User: How does a binder grip helices that mix charged side chains with aromatic and greasy ones, beside a loop rich in glycine? The target is an archaeal core-binding (CB) domain-containing protein.

Target: MAEEERKPFVEKCEAILDEFYDYLVDEKSLSERTANSHYQVIHIFNEFLARQTDVGDYSEVTKGIANTYFKQWYRRKVWGGPNIDRISITLKKFFLFLKEKKGIHNKKVLEE

Starting nanobody, numbered sequentially: EVQLVESGGGLVQAGGSLRLSCVASGITDGMRSMAWYRQPPGNERDWVATIRPSKTLYADSVKGRFTVSRDNAKNTLYLQMNSLEPEDTATYYCWDLEEIIWGQGTLVTVSS

Here is the predicted structure of the unmutated complex.
């Protein structure tokens, strides 16, 4: 049995991810297929944050973590998953959702 | 540490049914996010269904014909496939989204 207890951040991330899926379908009118693709990328992103970083809140995510380290890790570790070209699109949608619906701000990840 | 083994594939005539199984070993809790994907011959993997504790999602092409279920006591994910069509021919994979691992796949061939 793993000794690891779920962190408050991990539990919060699971709930936020469910809300993000519903937001994409209900408010943004995306198909369930497209919303699931975004959902799966963020699920994988949350596992990356939990396993490969010390991040404890989405506001702490740097552009290096989101755009460089996550993409490099994803390319090595995720075989057959969602297309890597969609990662940037998904992360932008997710961080806009965090800002608009959860009051969680991270300008650095949203900037060009 | 976590391993996934798919089974139940085979040759079936159009209109028929198959039930696929995915047995997970090394799992300590059965409330996991898991998915089914399929890879038609010569094509990319395509999403089929995702099961979460709170909801189950299906690709439009399989809604009403395929059903995902699980038996937490056996750590087993199922895919019930009804009204099979030749276009359902593929190697079917289960994916554990939390450990980011795939099974070895099981081949389903639907003949006309």
């Amino acid at each position: 049995m793993a000794e690891e207890e779920r962190k408050p951040f991990v539990e919060k991330c699971e709930a936020i991810l469910d809300e993000f899926y519903d937001y994409l379908v209900d408010e943004k009118s995306l198909s369930e297929r497209t919303a699931n693709s975004h959902y799966q990328v963020i699920h994988i992103f949350n596992e990356f944050l939990a396993r490969q970083t010390d991040v404890g809140d989405y506001s702490e995510v740097t552009k290096g973590i989101a755009n460089t380290y996550f993409k490099q890790w994803y390319r090595r570790k995720v075989w057959g998953g969602p297309n890597i070209d969609r990662i940037s699109i998904t992360l932008k949608k997710f961080f806009l959702f965090l800002k608009e619906k959860k009051g969680i701000h991270n300008k650095k990840v949203l900037e060009e | 540490e976590v391993q996934l083994v798919e089974s139940g594939g085979g040759l079936v005539q159009a209109g028929g049914s198959l039930r696929l199984s995915c047995v997970a070993s090394g799992i300590t809790d059965g409330m996991r996010s898991m998915a089914w994907y399929r890879q038609p011959p010569g094509n990319e993997r395509d999403w089929v269904a995702t099961i979460r504790p709170s909801k189950t999602l299906y690709a439009d092409s399989v809604k009403g014909r395929f059903t995902v279920s699980r038996d937490n006591a056996k750590n087993t994910l199922y895919l019930q496939m009804n009204s099979l069509e030749p276009e359902d021919t593929a190697t079917y994979y289960c994916w554990d989204l939390e450990e980011i691992i795939w099974g070895q796949g099981t081949l389903v061939t639907v003949s006309s």

Reply: It has to pair charges and satisfy polar groups while covering nonpolar surface. Here the binder's framework and CDR2 meet target R33, N36 and Q40, while CDR3 lies against I44, W73 and V78. All structures and binding effects come from computation, not measurement.

User: Do the binder swaps T28S and L57F together leave affinity intact?

Reply: No, predicted affinity drops. T28 in CDR1 has no steady contact, while L57 in CDR2 rests on target Y21. The mutant has no reliable pose, and neither swap can be singled out.

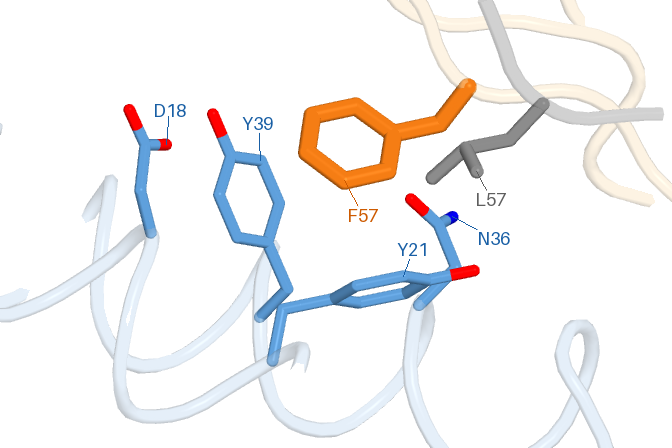
L57F near target Y21 and Y39, with the old side chain gray, the new one orange and target residues blue. Here and below, any dashes link polar atoms that lie close in one sampled model; a bond that most other predictions lack is treated as absent in the text.

User: Compared with the baseline, does S33D improve binding?

Reply: No, predicted binding declines. S33 in CDR1 only grazes target Y39 and H43, and the mutant cannot be placed confidently. A carboxylate may be costly to bury beside those rings.

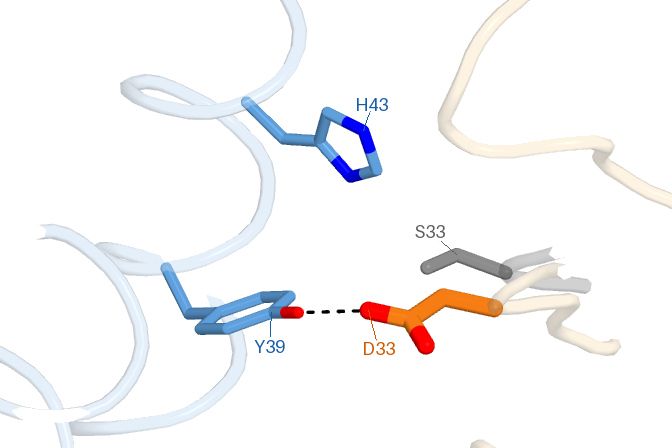
S33D beside target Y39 and H43.

User: Do S33L and T50P together help or harm?

Reply: They are predicted to harm, leaving no dependable pose. Proline lacks the hydroxyl of CDR2's T50, which hydrogen-bonds to target N36 and Q40, but leucine may share the blame.

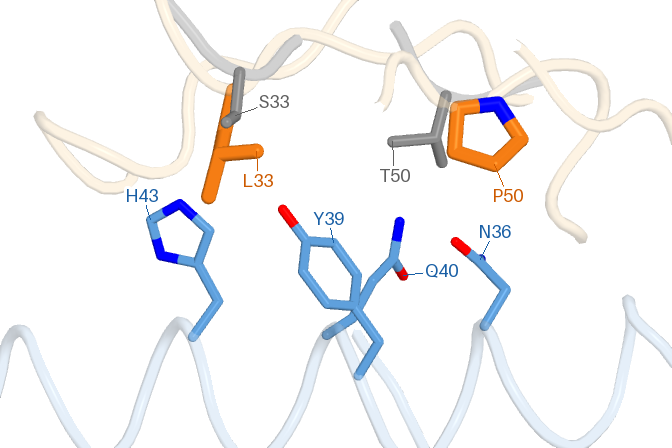
S33L and T50P overlaid on the baseline pose, with target N36, Y39, Q40 and H43.

User: Is I100L likely to make the binder stickier?

Reply: Yes, likely much stickier, and it enters the baseline. This CDR3 residue keeps target I44 and W73 but gives up V78. Binder T50 gains packing on Y39, and binder R52 and L97 gain hydrogen bonds, so moving the side chain's branch perhaps lets the whole interface settle.

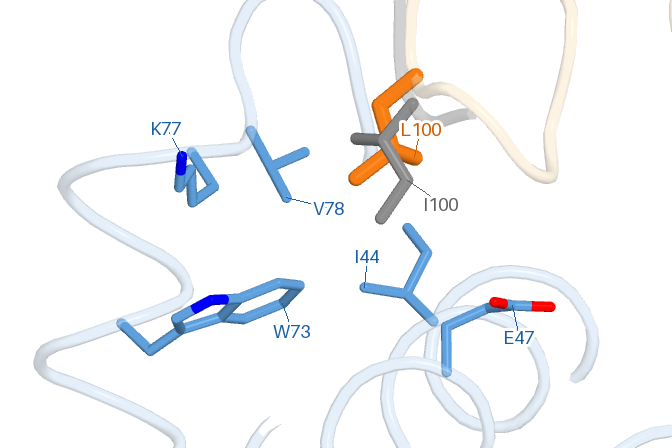
I100L among target I44, W73 and V78.

User: Is A35L an improvement or a regression?

Reply: A predicted regression. Leucine presses on target Q40, which this CDR1 alanine only brushes, but binder W47, T50 and R52 each lose a contact. The added bulk probably nudges the surfaces apart.

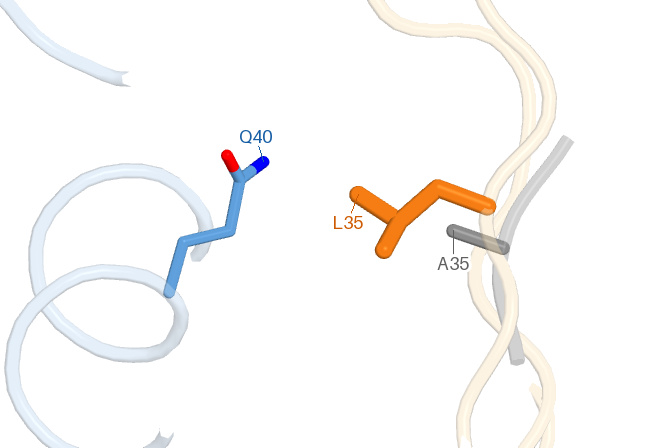
A35L next to target Q40.

User: Does L97M preserve affinity?

Reply: No, computed affinity falls. L97 in CDR3 lies against target Q40 and H43, with a backbone hydrogen bond to H43. Methionine keeps only the H43 packing, and binder L100 loses target I44. Branched leucine seems the better fit.

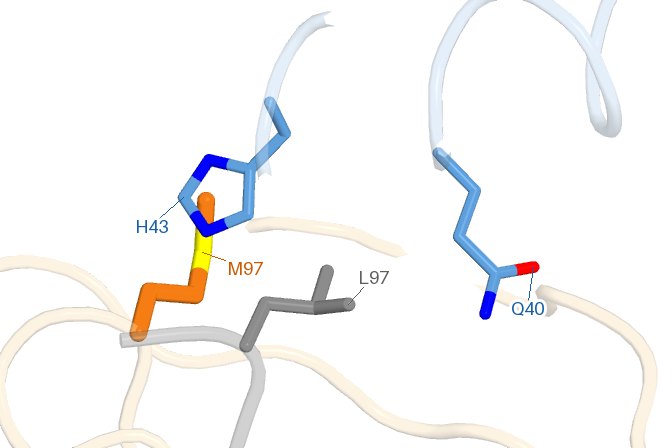
L97M beside target Q40 and H43.

User: Does L57H with E98N bind better than the baseline?

Reply: Yes, predicted binding improves greatly, and both are kept. Histidine stays against target Y21 and adds a hydrogen bond to it. E98 in CDR3 sits near the like charges of target E14 and E47, whereas neutral asparagine hydrogen-bonds to E47. Relieving that repulsion plausibly helps, though the pair shares the credit.

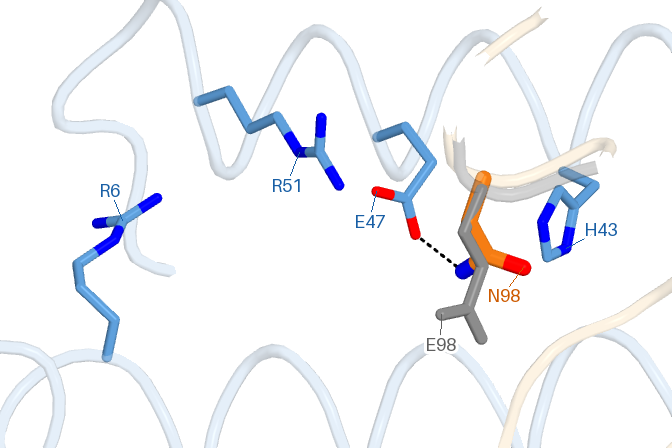
E98N with target H43, E47 and R51.

User: Do N98L and L100G together help or harm?

Reply: They harm badly in the prediction, and the binder docks differently. Position 98 trades its bond to target E47 for contact with E11. Glycine leaves I44, W73 and V78 and scarcely reaches E3. Two anchors are probably lost at once.

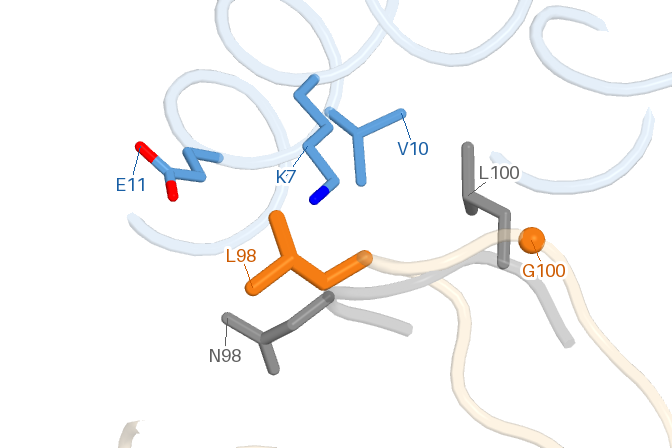
N98L and L100G near target K7, V10 and E11, with the baseline binder overlaid on the mutant's pose.

User: Would S54D with H57K make it stickier?

Reply: No, likely far less sticky. S54 in CDR2 hydrogen-bonds to target D18, while aspartate finds no steady partner, perhaps because the acids repel. Lysine still touches target Y21 but makes no hydrogen bond to it. Either swap could be responsible.

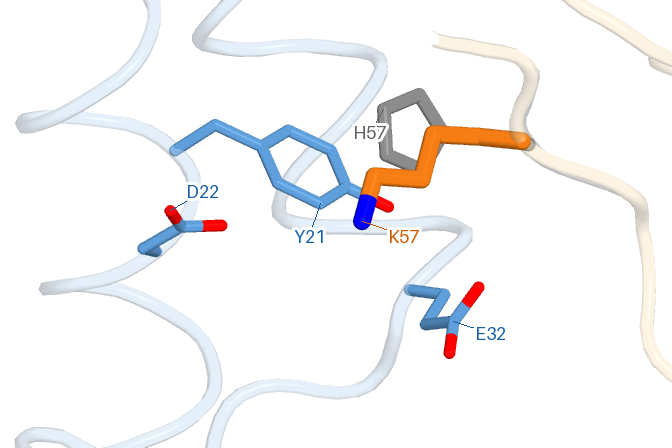
H57K with target Y21, D22 and E32.

User: Is N98L alone a step forward or back?

Reply: A large predicted step back. Leucine touches target E47 but cannot hydrogen-bond to it, and binder T50 loses its packing on Y39. That carboxylate apparently needs a polar partner.

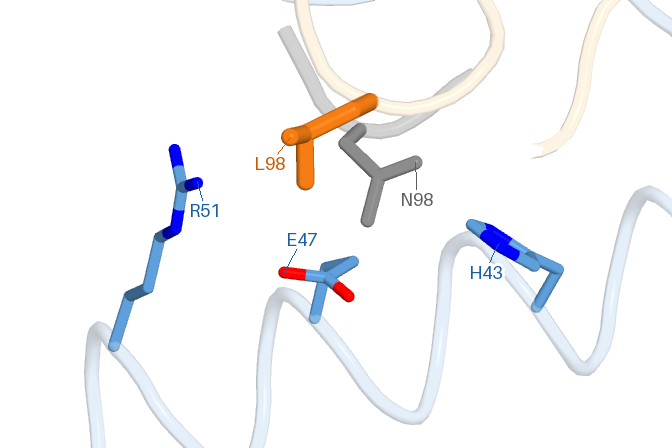
N98L facing target H43, E47 and R51.

User: Does H57F leave affinity intact?

Reply: Yes, predicted affinity is about the same, and histidine stays. Phenylalanine gives up the hydrogen bond to target Y21 but packs against both Y21 and Y39. The earlier T28S and L57F result may therefore reflect T28S or the different surrounding sequence.

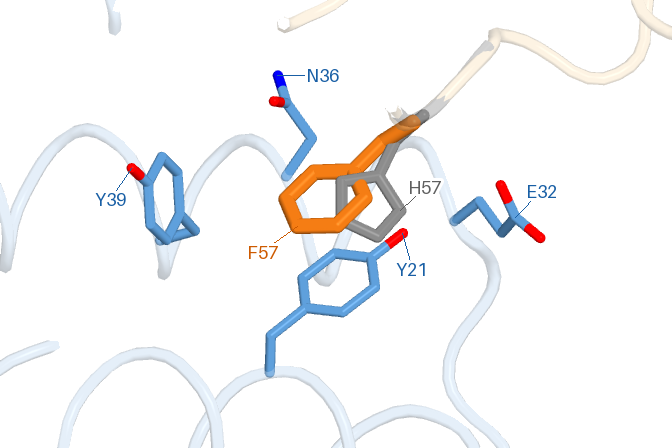
H57F with target Y21 and Y39.

User: Does L97K improve on the baseline?

Reply: No, predicted binding declines sharply, with no trustworthy pose. Leucine's place against target Q40 and H43 probably cannot accommodate a long, charged side chain.

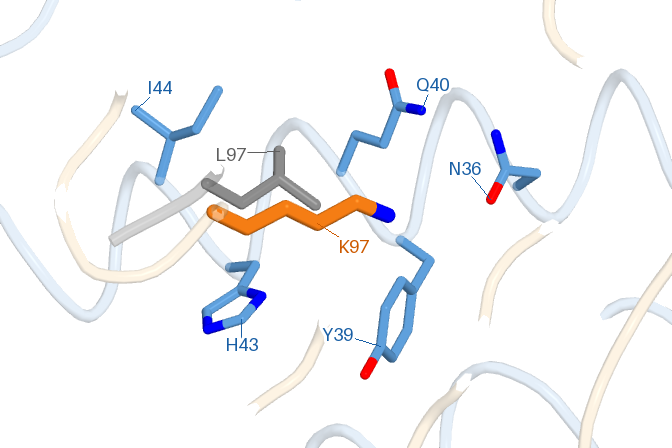
L97K near target Q40, H43 and I44.

User: Tell me plainly whether H57Y helps or harms.

Reply: It is predicted to harm a great deal. Tyrosine still lies on target Y21 but hydrogen-bonds to D18 instead. Despite new bonds elsewhere, binder T50 loses its bond to Q40 and binder L100 loses V78. Since phenylalanine is tolerated, the extra hydroxyl may pull the binder out of position.

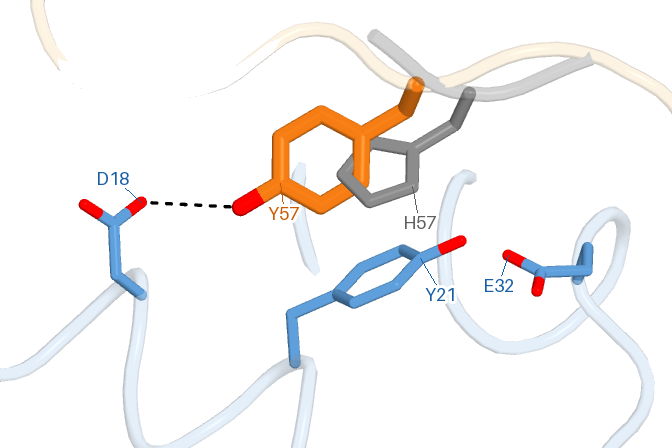
H57Y with target D18 and Y21.

User: Is R52G likely to make the binder stickier?

Reply: Yes, likely stickier, so it joins the baseline. R52 in CDR2 packs against target D18 and Y39 and forms a salt bridge with D18, while glycine merely skims Y39. However, binder S33, P53 and K55 now pack against H43, E14 and D18, respectively. Removing the bulk may let the loops settle closer, outweighing the lost salt bridge and hydrogen bonds from binder S33 and H57.

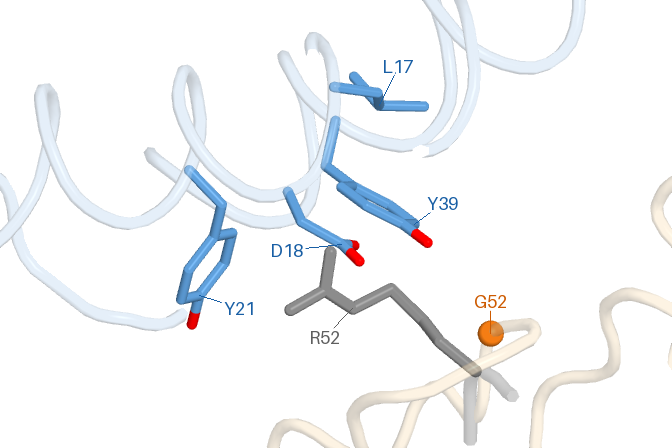
R52G near target D18 and Y39.

User: Is K55R an improvement or a regression?

Reply: Neither; it is predicted to be on par, and lysine stays. Both side chains lie on target D18 and form a salt bridge with D22, so either cation seems to suit this CDR2 position. Binder R32 loses its salt bridge to E14 at little apparent cost.

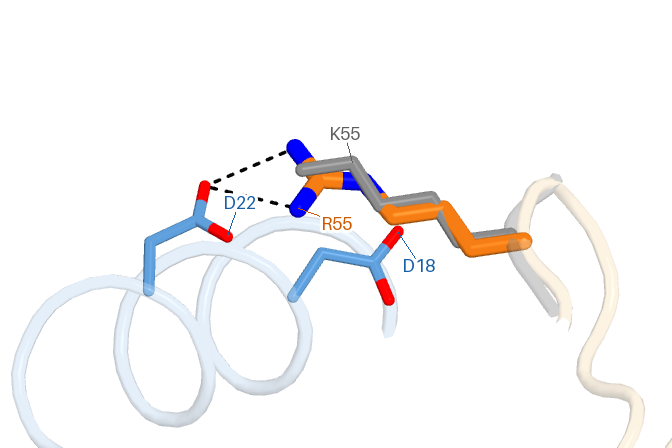
K55R beside target D18 and D22.

User: Does S33Y leave affinity intact?

Reply: Predicted affinity actually increases, and the swap is kept. Serine packs only on target H43, while tyrosine spans E14, Y39 and H43, possibly using room left by R52G. Binder D29 replaces E99 as the partner of target R51. The broad ring probably covers this surface in a way aspartate cannot.

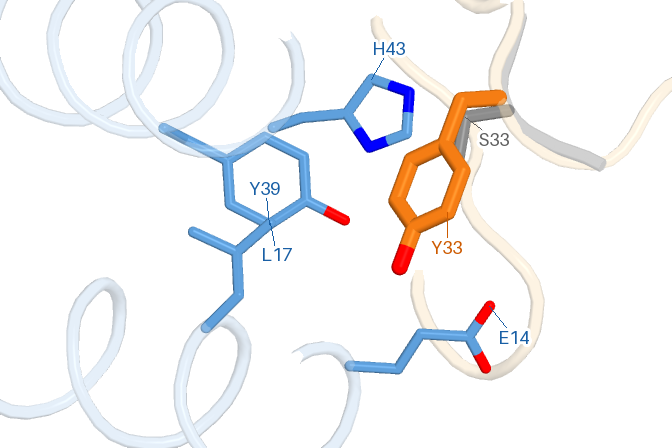
S33Y among target E14, Y39 and H43.

User: With Y33 in the baseline, does K55R improve binding?

Reply: No, predicted binding is again level, so lysine remains. Arginine makes the same contacts with target D18 and D22, while binder D29 loses its salt bridge to R51.

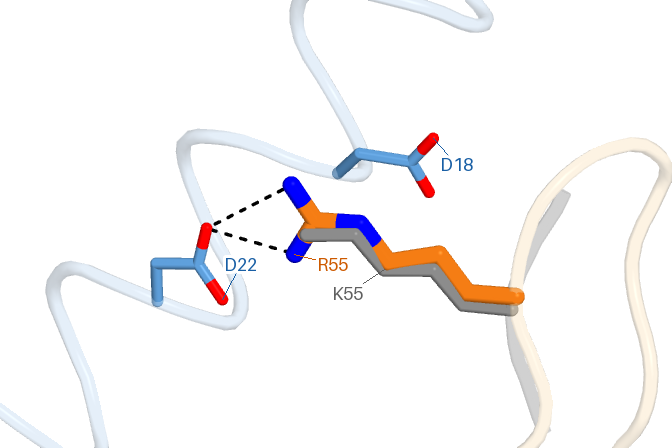
K55R with target D18 and D22.

User: Which design is best overall?

Reply: The one carrying S33Y, R52G, L57H, E98N and I100L. It has a confidently modelled interface and is predicted to bind far better than the start.

Final design: EVQLVESGGGLVQAGGSLRLSCVASGITDGMRYMAWYRQPPGNERDWVATIGPSKTHYADSVKGRFTVSRDNAKNTLYLQMNSLEPEDTATYYCWDLNELIWGQGTLVTVSS

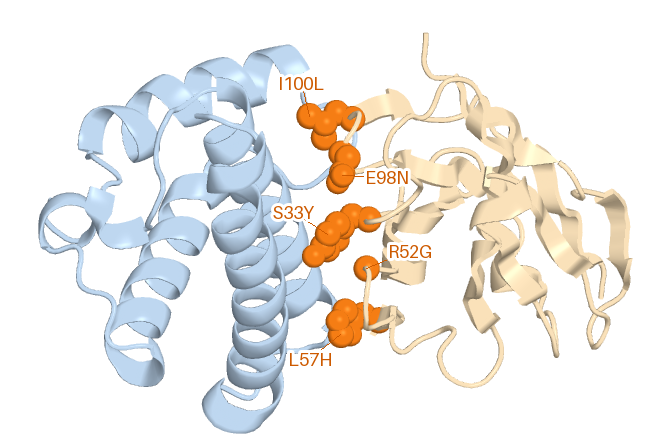
The final complex, with the target pale blue, the binder pale orange and side chains that differ from the start as orange spheres.

User: What does this target want from a binder?

Reply: The predictions favor leucine at binder 100, with W95 and W102, covering target I44, W73 and the loop from V78 to P82. They favor leucine at 97 against Q40 and H43, and a neutral hydrogen-bonding residue at 98 near E47. Around target Y21 and Y39, they favor tyrosine at 33, glycine at 52, and histidine or phenylalanine at 57.

Binder Y37, W47 and T50 supply hydrogen bonds to N36 and Q40. At the rim, lysine or arginine at 55 pairs with target D22, and binder D46 and K63 pair with R33 and E32, though only 55 is varied among these.

The predictions disfavor aspartate at 33, leucine at 35 or 98, tyrosine at 57, and methionine or lysine at 97. They also warn against judging a swap by its own contacts alone, because a side chain that touches less can let its neighbors fit better.